Refining a nanobody against a four-helix copper-binding protein

The nanobody in this study covers a mostly helical surface of a four-helix bundle copper-binding protein from Glomeromycetes, where charged and polar side chains mingle with hydrophobic ones. Every structure and outcome here is a computed prediction, untested by experiment.

Target sequence: MAQTSKSNFEQMKYCMDSSAACLNCAEHASDEGCARTCRINAELASCTAKLMSLNAPQLNTLIDLTIKSSKECAEMCIKHKNDHCQTCAHSCQNLAQSLRQVTE

Starting nanobody: QVQLAETGGGLVQPGGARTLSCAASESISSFDYMGWYRQAPGKPRELVAEISSEGNLFYGDSLKGRFTISRDNAANTVNLQMNNLAPEDTALYYCNAVRFRGIRLSTYWGQGTQVTVSS

This is the structural model for those sequences.
Amino acid sequence: MAQTSKSNFEQMKYCMDSSAACLNCAEHASDEGCARTCRINAELASCTAKLMSLNAPQLNTLIDLTIKSSKECAEMCIKHKNDHCQTCAHSCQNLAQSLRQVTE
Amino acid sequence: QVQLAETGGGLVQPGGARTLSCAASESISSFDYMGWYRQAPGKPRELVAEISSEGNLFYGDSLKGRFTISRDNAANTVNLQMNNLAPEDTALYYCNAVRFRGIRLSTYWGQGTQVTVSS
């Protein structure tokens, strides 16, 4: 697995931004499926940031799972036109793109 | 082995239009996501457009509705229609495909096709 020349700090910031956006979306979502998807992604994103800070051996598997969760969350949220859902969708897409740079 | 082949690049005048096409060596329906990225010299690669297997679309923030991604199942291609092109759109454009099997992520990239916008 190739290691980038940049630190994981940038990816960790994307994780925390997406986690916050997902929790905000879940708090305001009227669709229970969207809220549940957002809460799950918030947990996975937060956990990913923590494991990055620990350089945990489980990180690669968690990154793949979080990429999948983030893309599913973005697809669910992009369907809702309100600002909190759109913000969540874009933050989840950005997280997925950032994490893909780490995986091979 | 998955191969992606981009076509449609070249020299374009400002204000012009161009369609990029990405052909895949296997059915495009086998991928969860397909899309286009671009990289200008000295800049990071950025998302241009992405389409999911369910038809959901994501566009890069800077494109302002000038670009449209679509799927052509009969031709087995994913296409990017670019309108009102400007010099800042000059870049190497890459086709990308993503597939999940369970949680396992596989990512595929084409070689890229150059689009150059000049007077």

Residues are numbered sequentially along each chain, not by an antibody scheme. The nanobody's CDR1 and CDR2 loops meet the target around Lys71 and Glu75, while CDR3 lies against Ile67 and Lys68 and also reaches Arg100. Each round makes swaps in the nanobody and compares the result with the incumbent, the best design so far.

1. With histidine in place of Glu50 and isoleucine in place of Val98, the design scores far below the incumbent. Glu50 forms a salt bridge with the target's Lys71 and a hydrogen bond to Gln93, whereas Val98 only grazes the target's Arg100. The variant has no reliable binding mode. Losing the charge pair is a plausible cause, though the swaps are not separated.

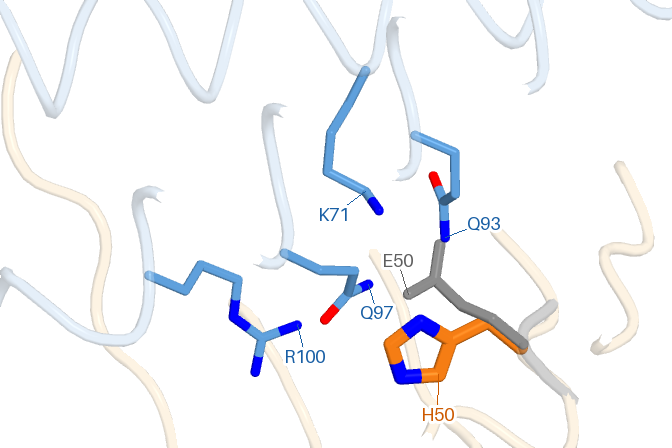
Histidine in place of Glu50, overlaid on the earlier pose near Lys71, Gln93, Gln97 and Arg100, with the old side chain gray, the new orange and target residues blue. Only one of the repeated predictions is pictured each time, with dashes for its possible hydrogen bonds; some don't hold up in repeat predictions, and the text doesn't count them.

2. Phenylalanine in place of Tyr33, together with isoleucine in place of Thr107, ranks far lower. Tyr33 rests against the target's Lys71 and Glu75 and hydrogen-bonds to the latter, while Thr107 brushes Arg100. Each swap removes a hydroxyl, and either could explain why no convincing complex emerges.

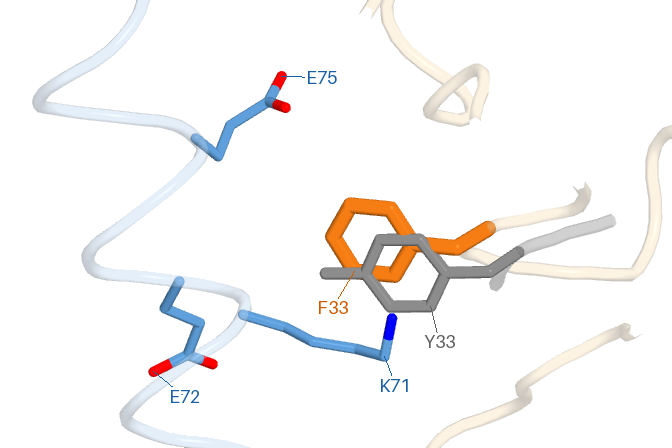
Phenylalanine in place of Tyr33, beside the target's Lys71, Glu72 and Glu75.

3. Valine in place of Ile103 scores about level. The CDR3 isoleucine skims the target's Thr61, Asp64 and Leu65. The shorter valine settles against Leu65, and the nanobody's Thr107 now meets Glu104, but these gains are not enough to displace the incumbent.

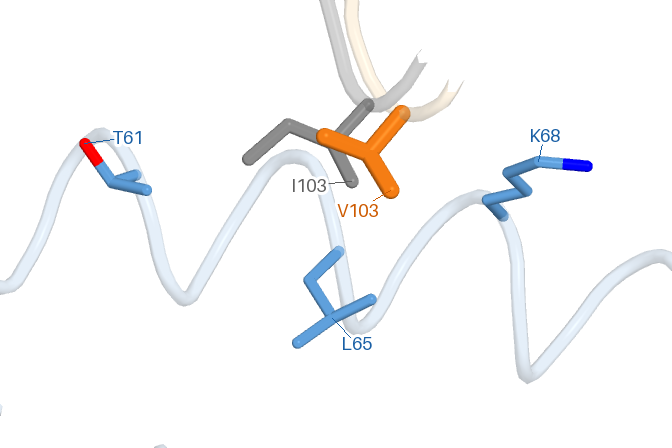
Valine in place of Ile103, near the target's Thr61, Leu65 and Lys68.

4. Given arginine in place of Glu54, the modelled interface improves. The CDR2 glutamate sits close to the target's Glu75, negative beside negative, and arginine forms a salt bridge with that same residue. Turning repulsion into attraction probably explains the gain, and this design becomes the incumbent.

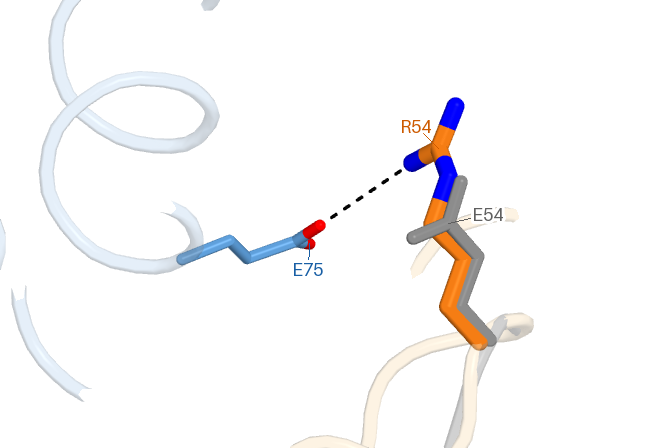
Arginine in place of Glu54, with the target's Glu75.

5. Lysine in place of Tyr33 and serine in place of Arg104 rank far lower, with no dependable pose. The nanobody's Arg104 has no steady partner on the target, so suspicion falls on the loss of the tyrosine against Lys71 and Glu75, although the paired swaps cannot prove it.

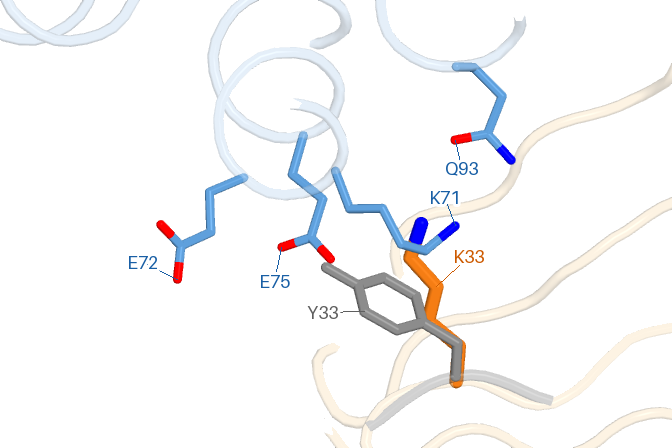
Lysine in place of Tyr33, overlaid on the earlier pose near the target's Lys71, Glu72, Glu75 and Gln93.

6. Serine in place of Glu50 scores far below the incumbent. Short and uncharged, serine cannot reproduce the salt bridge to the target's Lys71 and may not reach Gln93. This lone swap leaves the placement of the nanobody uncertain, suggesting that the glutamate anchors it.

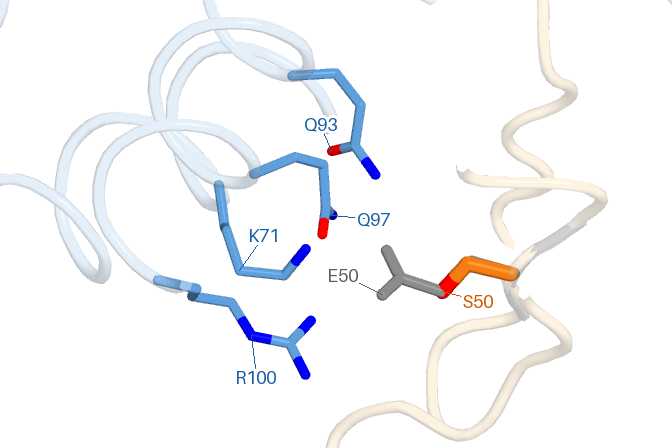
Serine in place of Glu50, overlaid on the earlier pose near the target's Lys71, Gln93, Gln97 and Arg100.

7. With arginine in place of Tyr33, the design ranks far lower. A positive charge could in principle pair with the target's Glu75, but it would also lie near Lys71, where the tyrosine ring rests. No credible pose remains, and here the swap at position 33 is solely responsible.

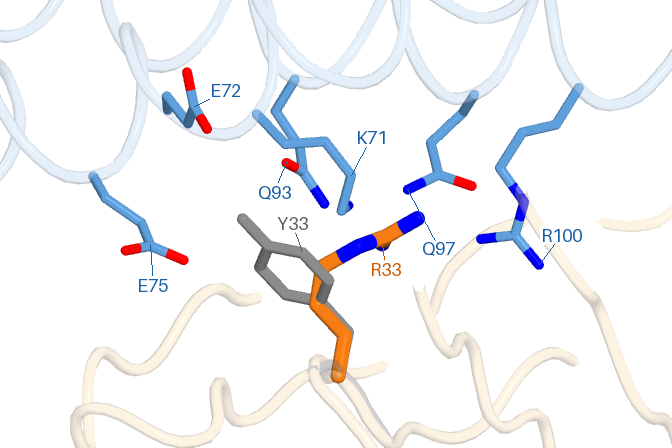
Arginine in place of Tyr33, overlaid on the earlier pose near the target's Lys71, Glu72, Glu75 and Gln93.

8. Threonine in place of Tyr33 and arginine in place of Asn56 score far below the incumbent. Threonine keeps a hydroxyl but lacks the ring and its reach toward the target's Lys71 and Glu75. Asn56 lies only lightly against Glu75 and Lys79 in this comparison. Without a trustworthy pose or a separate test, the arginine's share is unknown.

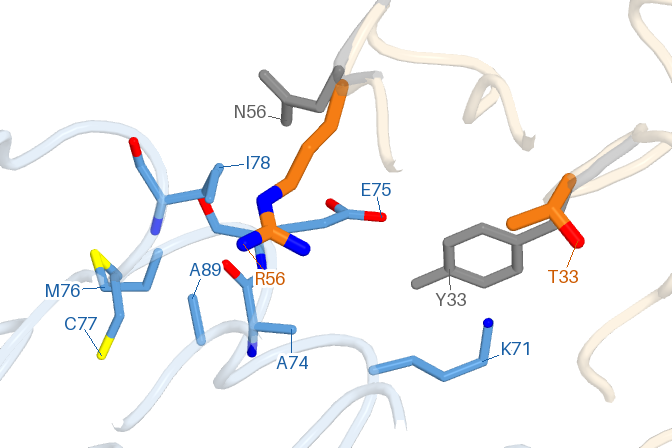
Arginine in place of Asn56 and threonine in place of Tyr33, overlaid on the earlier pose near the target's Lys71, Glu75 and Ile78.

9. Valine in place of Ile103, now with serine in place of Thr107, ranks higher. Valine keeps the contact with the target's Leu65, and serine hydrogen-bonds to Arg100 and Glu104, which threonine merely brushes. The nanobody's Leu105 backbone gains a hydrogen bond to Asp64, and Trp109 gains one to Glu104, although Arg54 loses its salt bridge. Valine alone made little difference on an earlier design, which hints at serine or the combination. Both swaps enter the incumbent.

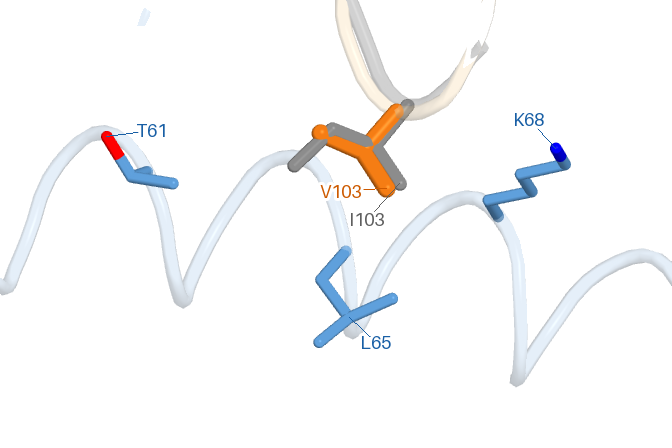
Valine in place of Ile103, beside the target's Thr61, Leu65 and Lys68.

10. With leucine in place of Phe100 and threonine in place of Ser107, the modelled interface deteriorates sharply. Phenylalanine covers the target's Ile67 and Lys68, but leucine keeps only Lys68. Threonine gives up serine's hydrogen bonds to Arg100 and Glu104, and the Leu105 backbone bond to Asp64 disappears. The nanobody's Trp109 gains packing against Glu104, apparently too little to compensate. Either swap may contribute.

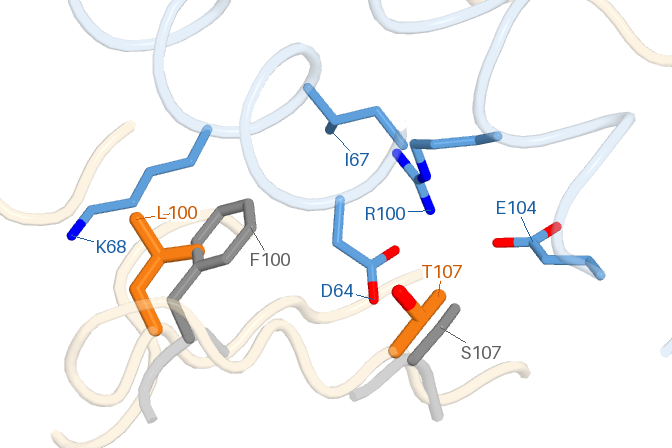
Leucine in place of Phe100 and threonine in place of Ser107, near the target's Ile67, Lys68, Arg100 and Glu104.

11. Asparagine in place of Tyr33 and tyrosine in place of Phe100 score below the incumbent. Asparagine only grazes the target's Lys71, where the ring used to pack, and Glu75. The new Tyr100 retains Lys68 but loses Ile67, and the nanobody's Leu105 lets go of both Ile67 and Asp64. Poorer packing is a likely cause, but it cannot be assigned to one swap.

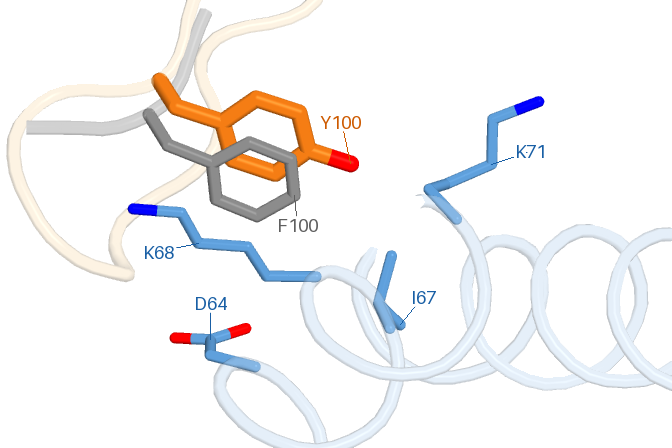
Tyrosine in place of Phe100, near the target's Asp64, Ile67, Lys68 and Lys71.

12. Glutamine in place of Asn56 leaves the ranking essentially unchanged. The longer amide still lies against the target's Glu75 and Ile78 but lacks asparagine's hydrogen bond to Glu75, so that bond seems dispensable. The incumbent stays.

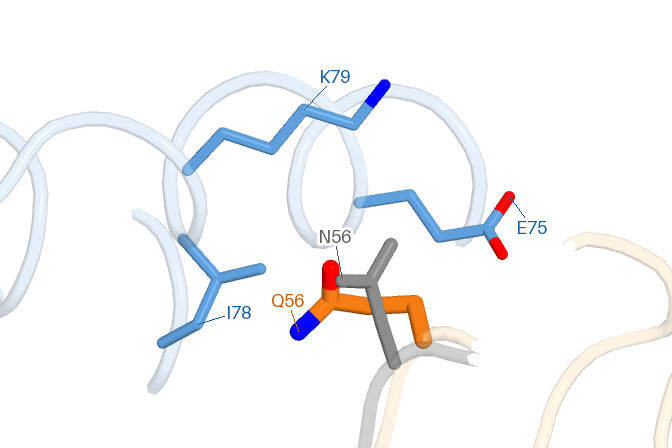
Glutamine in place of Asn56, beside the target's Glu75, Ile78 and Lys79.

13. Tyrosine in place of Glu50 ranks far lower. The salt bridge to the target's Lys71 and the hydrogen bonds to Gln93 and Gln97 vanish, and the nanobody takes a different pose, with the tyrosine against Met12 and Met16. Like histidine and serine, tyrosine lacks the negative charge this site appears to need.

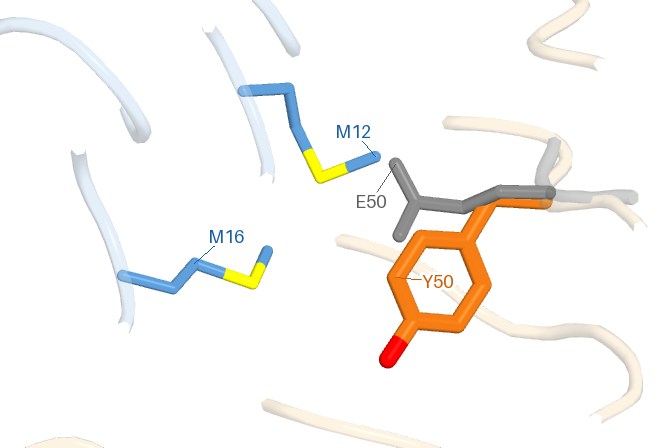
Tyrosine in place of Glu50, near the target's Met12 and Met16, with the old binder overlaid on the new pose.

14. Serine in place of Asn56 scores on a par with the incumbent. It stays against the target's Glu75 but gives up the hydrogen bond and the contact with Ile78, while the nanobody's Tyr33 regains packing on Glu75. The position seems tolerant, and the swap is not kept.

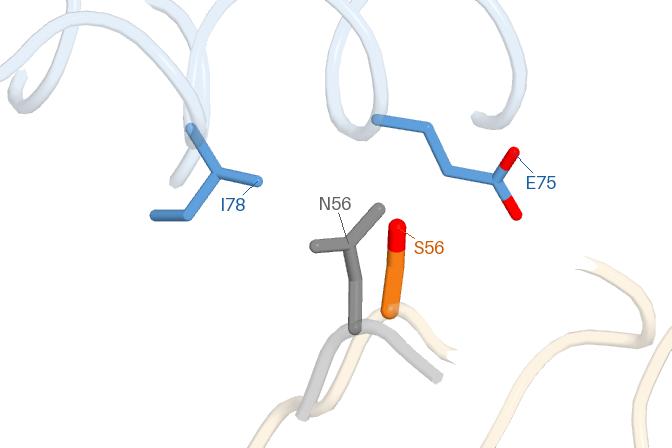
Serine in place of Asn56, with the target's Glu75 and Ile78.

15. With tyrosine in place of Phe58 and threonine in place of Leu105, the ranking holds about steady. Tyrosine keeps the target's Ala74 and Gln93 and hydrogen-bonds to Glu75, but loses Ile78 and His90. Threonine scarcely meets Asp64 and Ile67, where leucine supplied a backbone bond and packing. Elsewhere, the nanobody's Arg54 pairs with Glu72 and lies along Glu75, and Phe100 reaches Lys71. Gains and losses may cancel, and neither swap is kept.

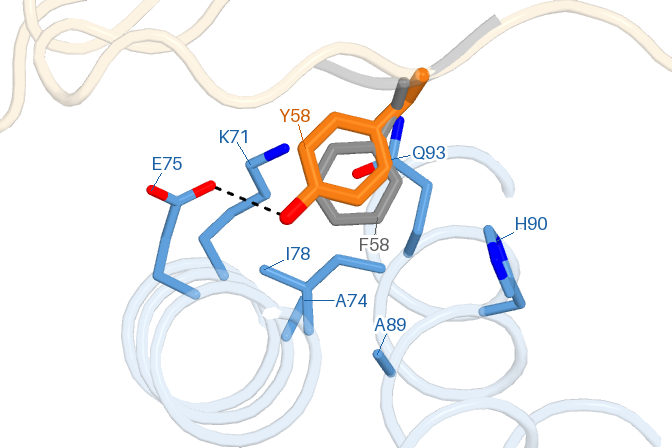
Tyrosine in place of Phe58, near the target's Ala74, Glu75, Ile78, His90 and Gln93.

16. Valine in place of Asn56 scores above the incumbent and replaces it. Valine rests against the target's Glu75, without asparagine's hydrogen bond or Ile78 contact, and the nanobody's Leu105 adds packing against Asp64. A small nonpolar group may suit the glutamate's carbon chain, but the contacts do not clearly explain its advantage over serine or glutamine.

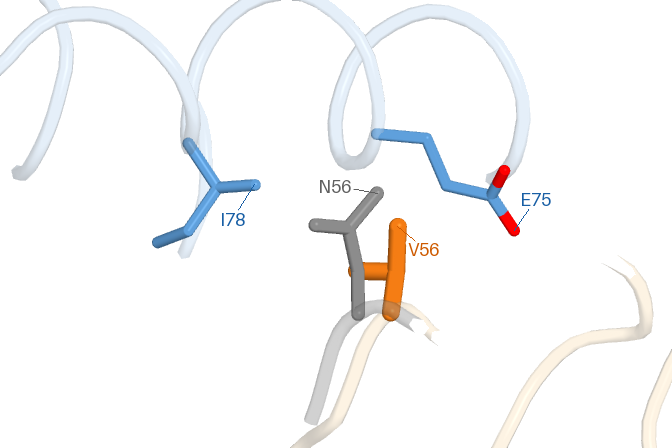
Valine in place of Asn56, with the target's Glu75 and Ile78.

The best design overall comes from round 16 and carries Arg54, Val56, Val103 and Ser107. It ranks far higher than the start, and its interface, including a restored salt bridge from Arg54 to the target's Glu75, is predicted with confidence.

Final nanobody: QVQLAETGGGLVQPGGARTLSCAASESISSFDYMGWYRQAPGKPRELVAEISSRGVLFYGDSLKGRFTISRDNAANTVNLQMNNLAPEDTALYYCNAVRFRGVRLSSYWGQGTQVTVSS

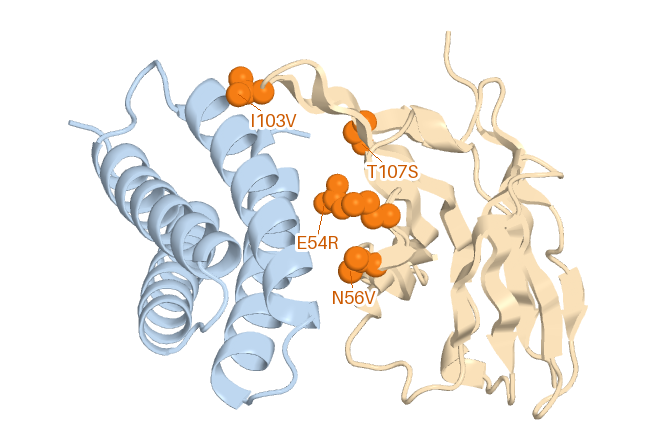
The final complex, with the target pale blue, the nanobody pale orange and side chains that differ from the start as orange spheres.

The predictions favor a binder that holds the target's Lys71 with both charge and shape: Glu50 supplies the salt bridge, along with hydrogen bonds to Gln93 and Gln97, and Tyr33 supplies the ring. Every design replacing either ranks lower, though most Tyr33 swaps have a companion. Near the target's Glu75, they favor a positive side chain at binder position 54 and valine at 56, where a hydrogen bond is optional.

In CDR3, they favor keeping Phe100 against the target's Ile67 and Lys68, and pairing Val103 on Leu65 with a small hydroxyl-bearing residue, Ser107, that bonds to the target's Arg100 and Glu104. That evidence comes mainly from paired swaps and is less certain. The changes to avoid are removing the negative charge at binder position 50, giving up the tyrosine at 33, and placing an acid at 54 beside the target's Glu75.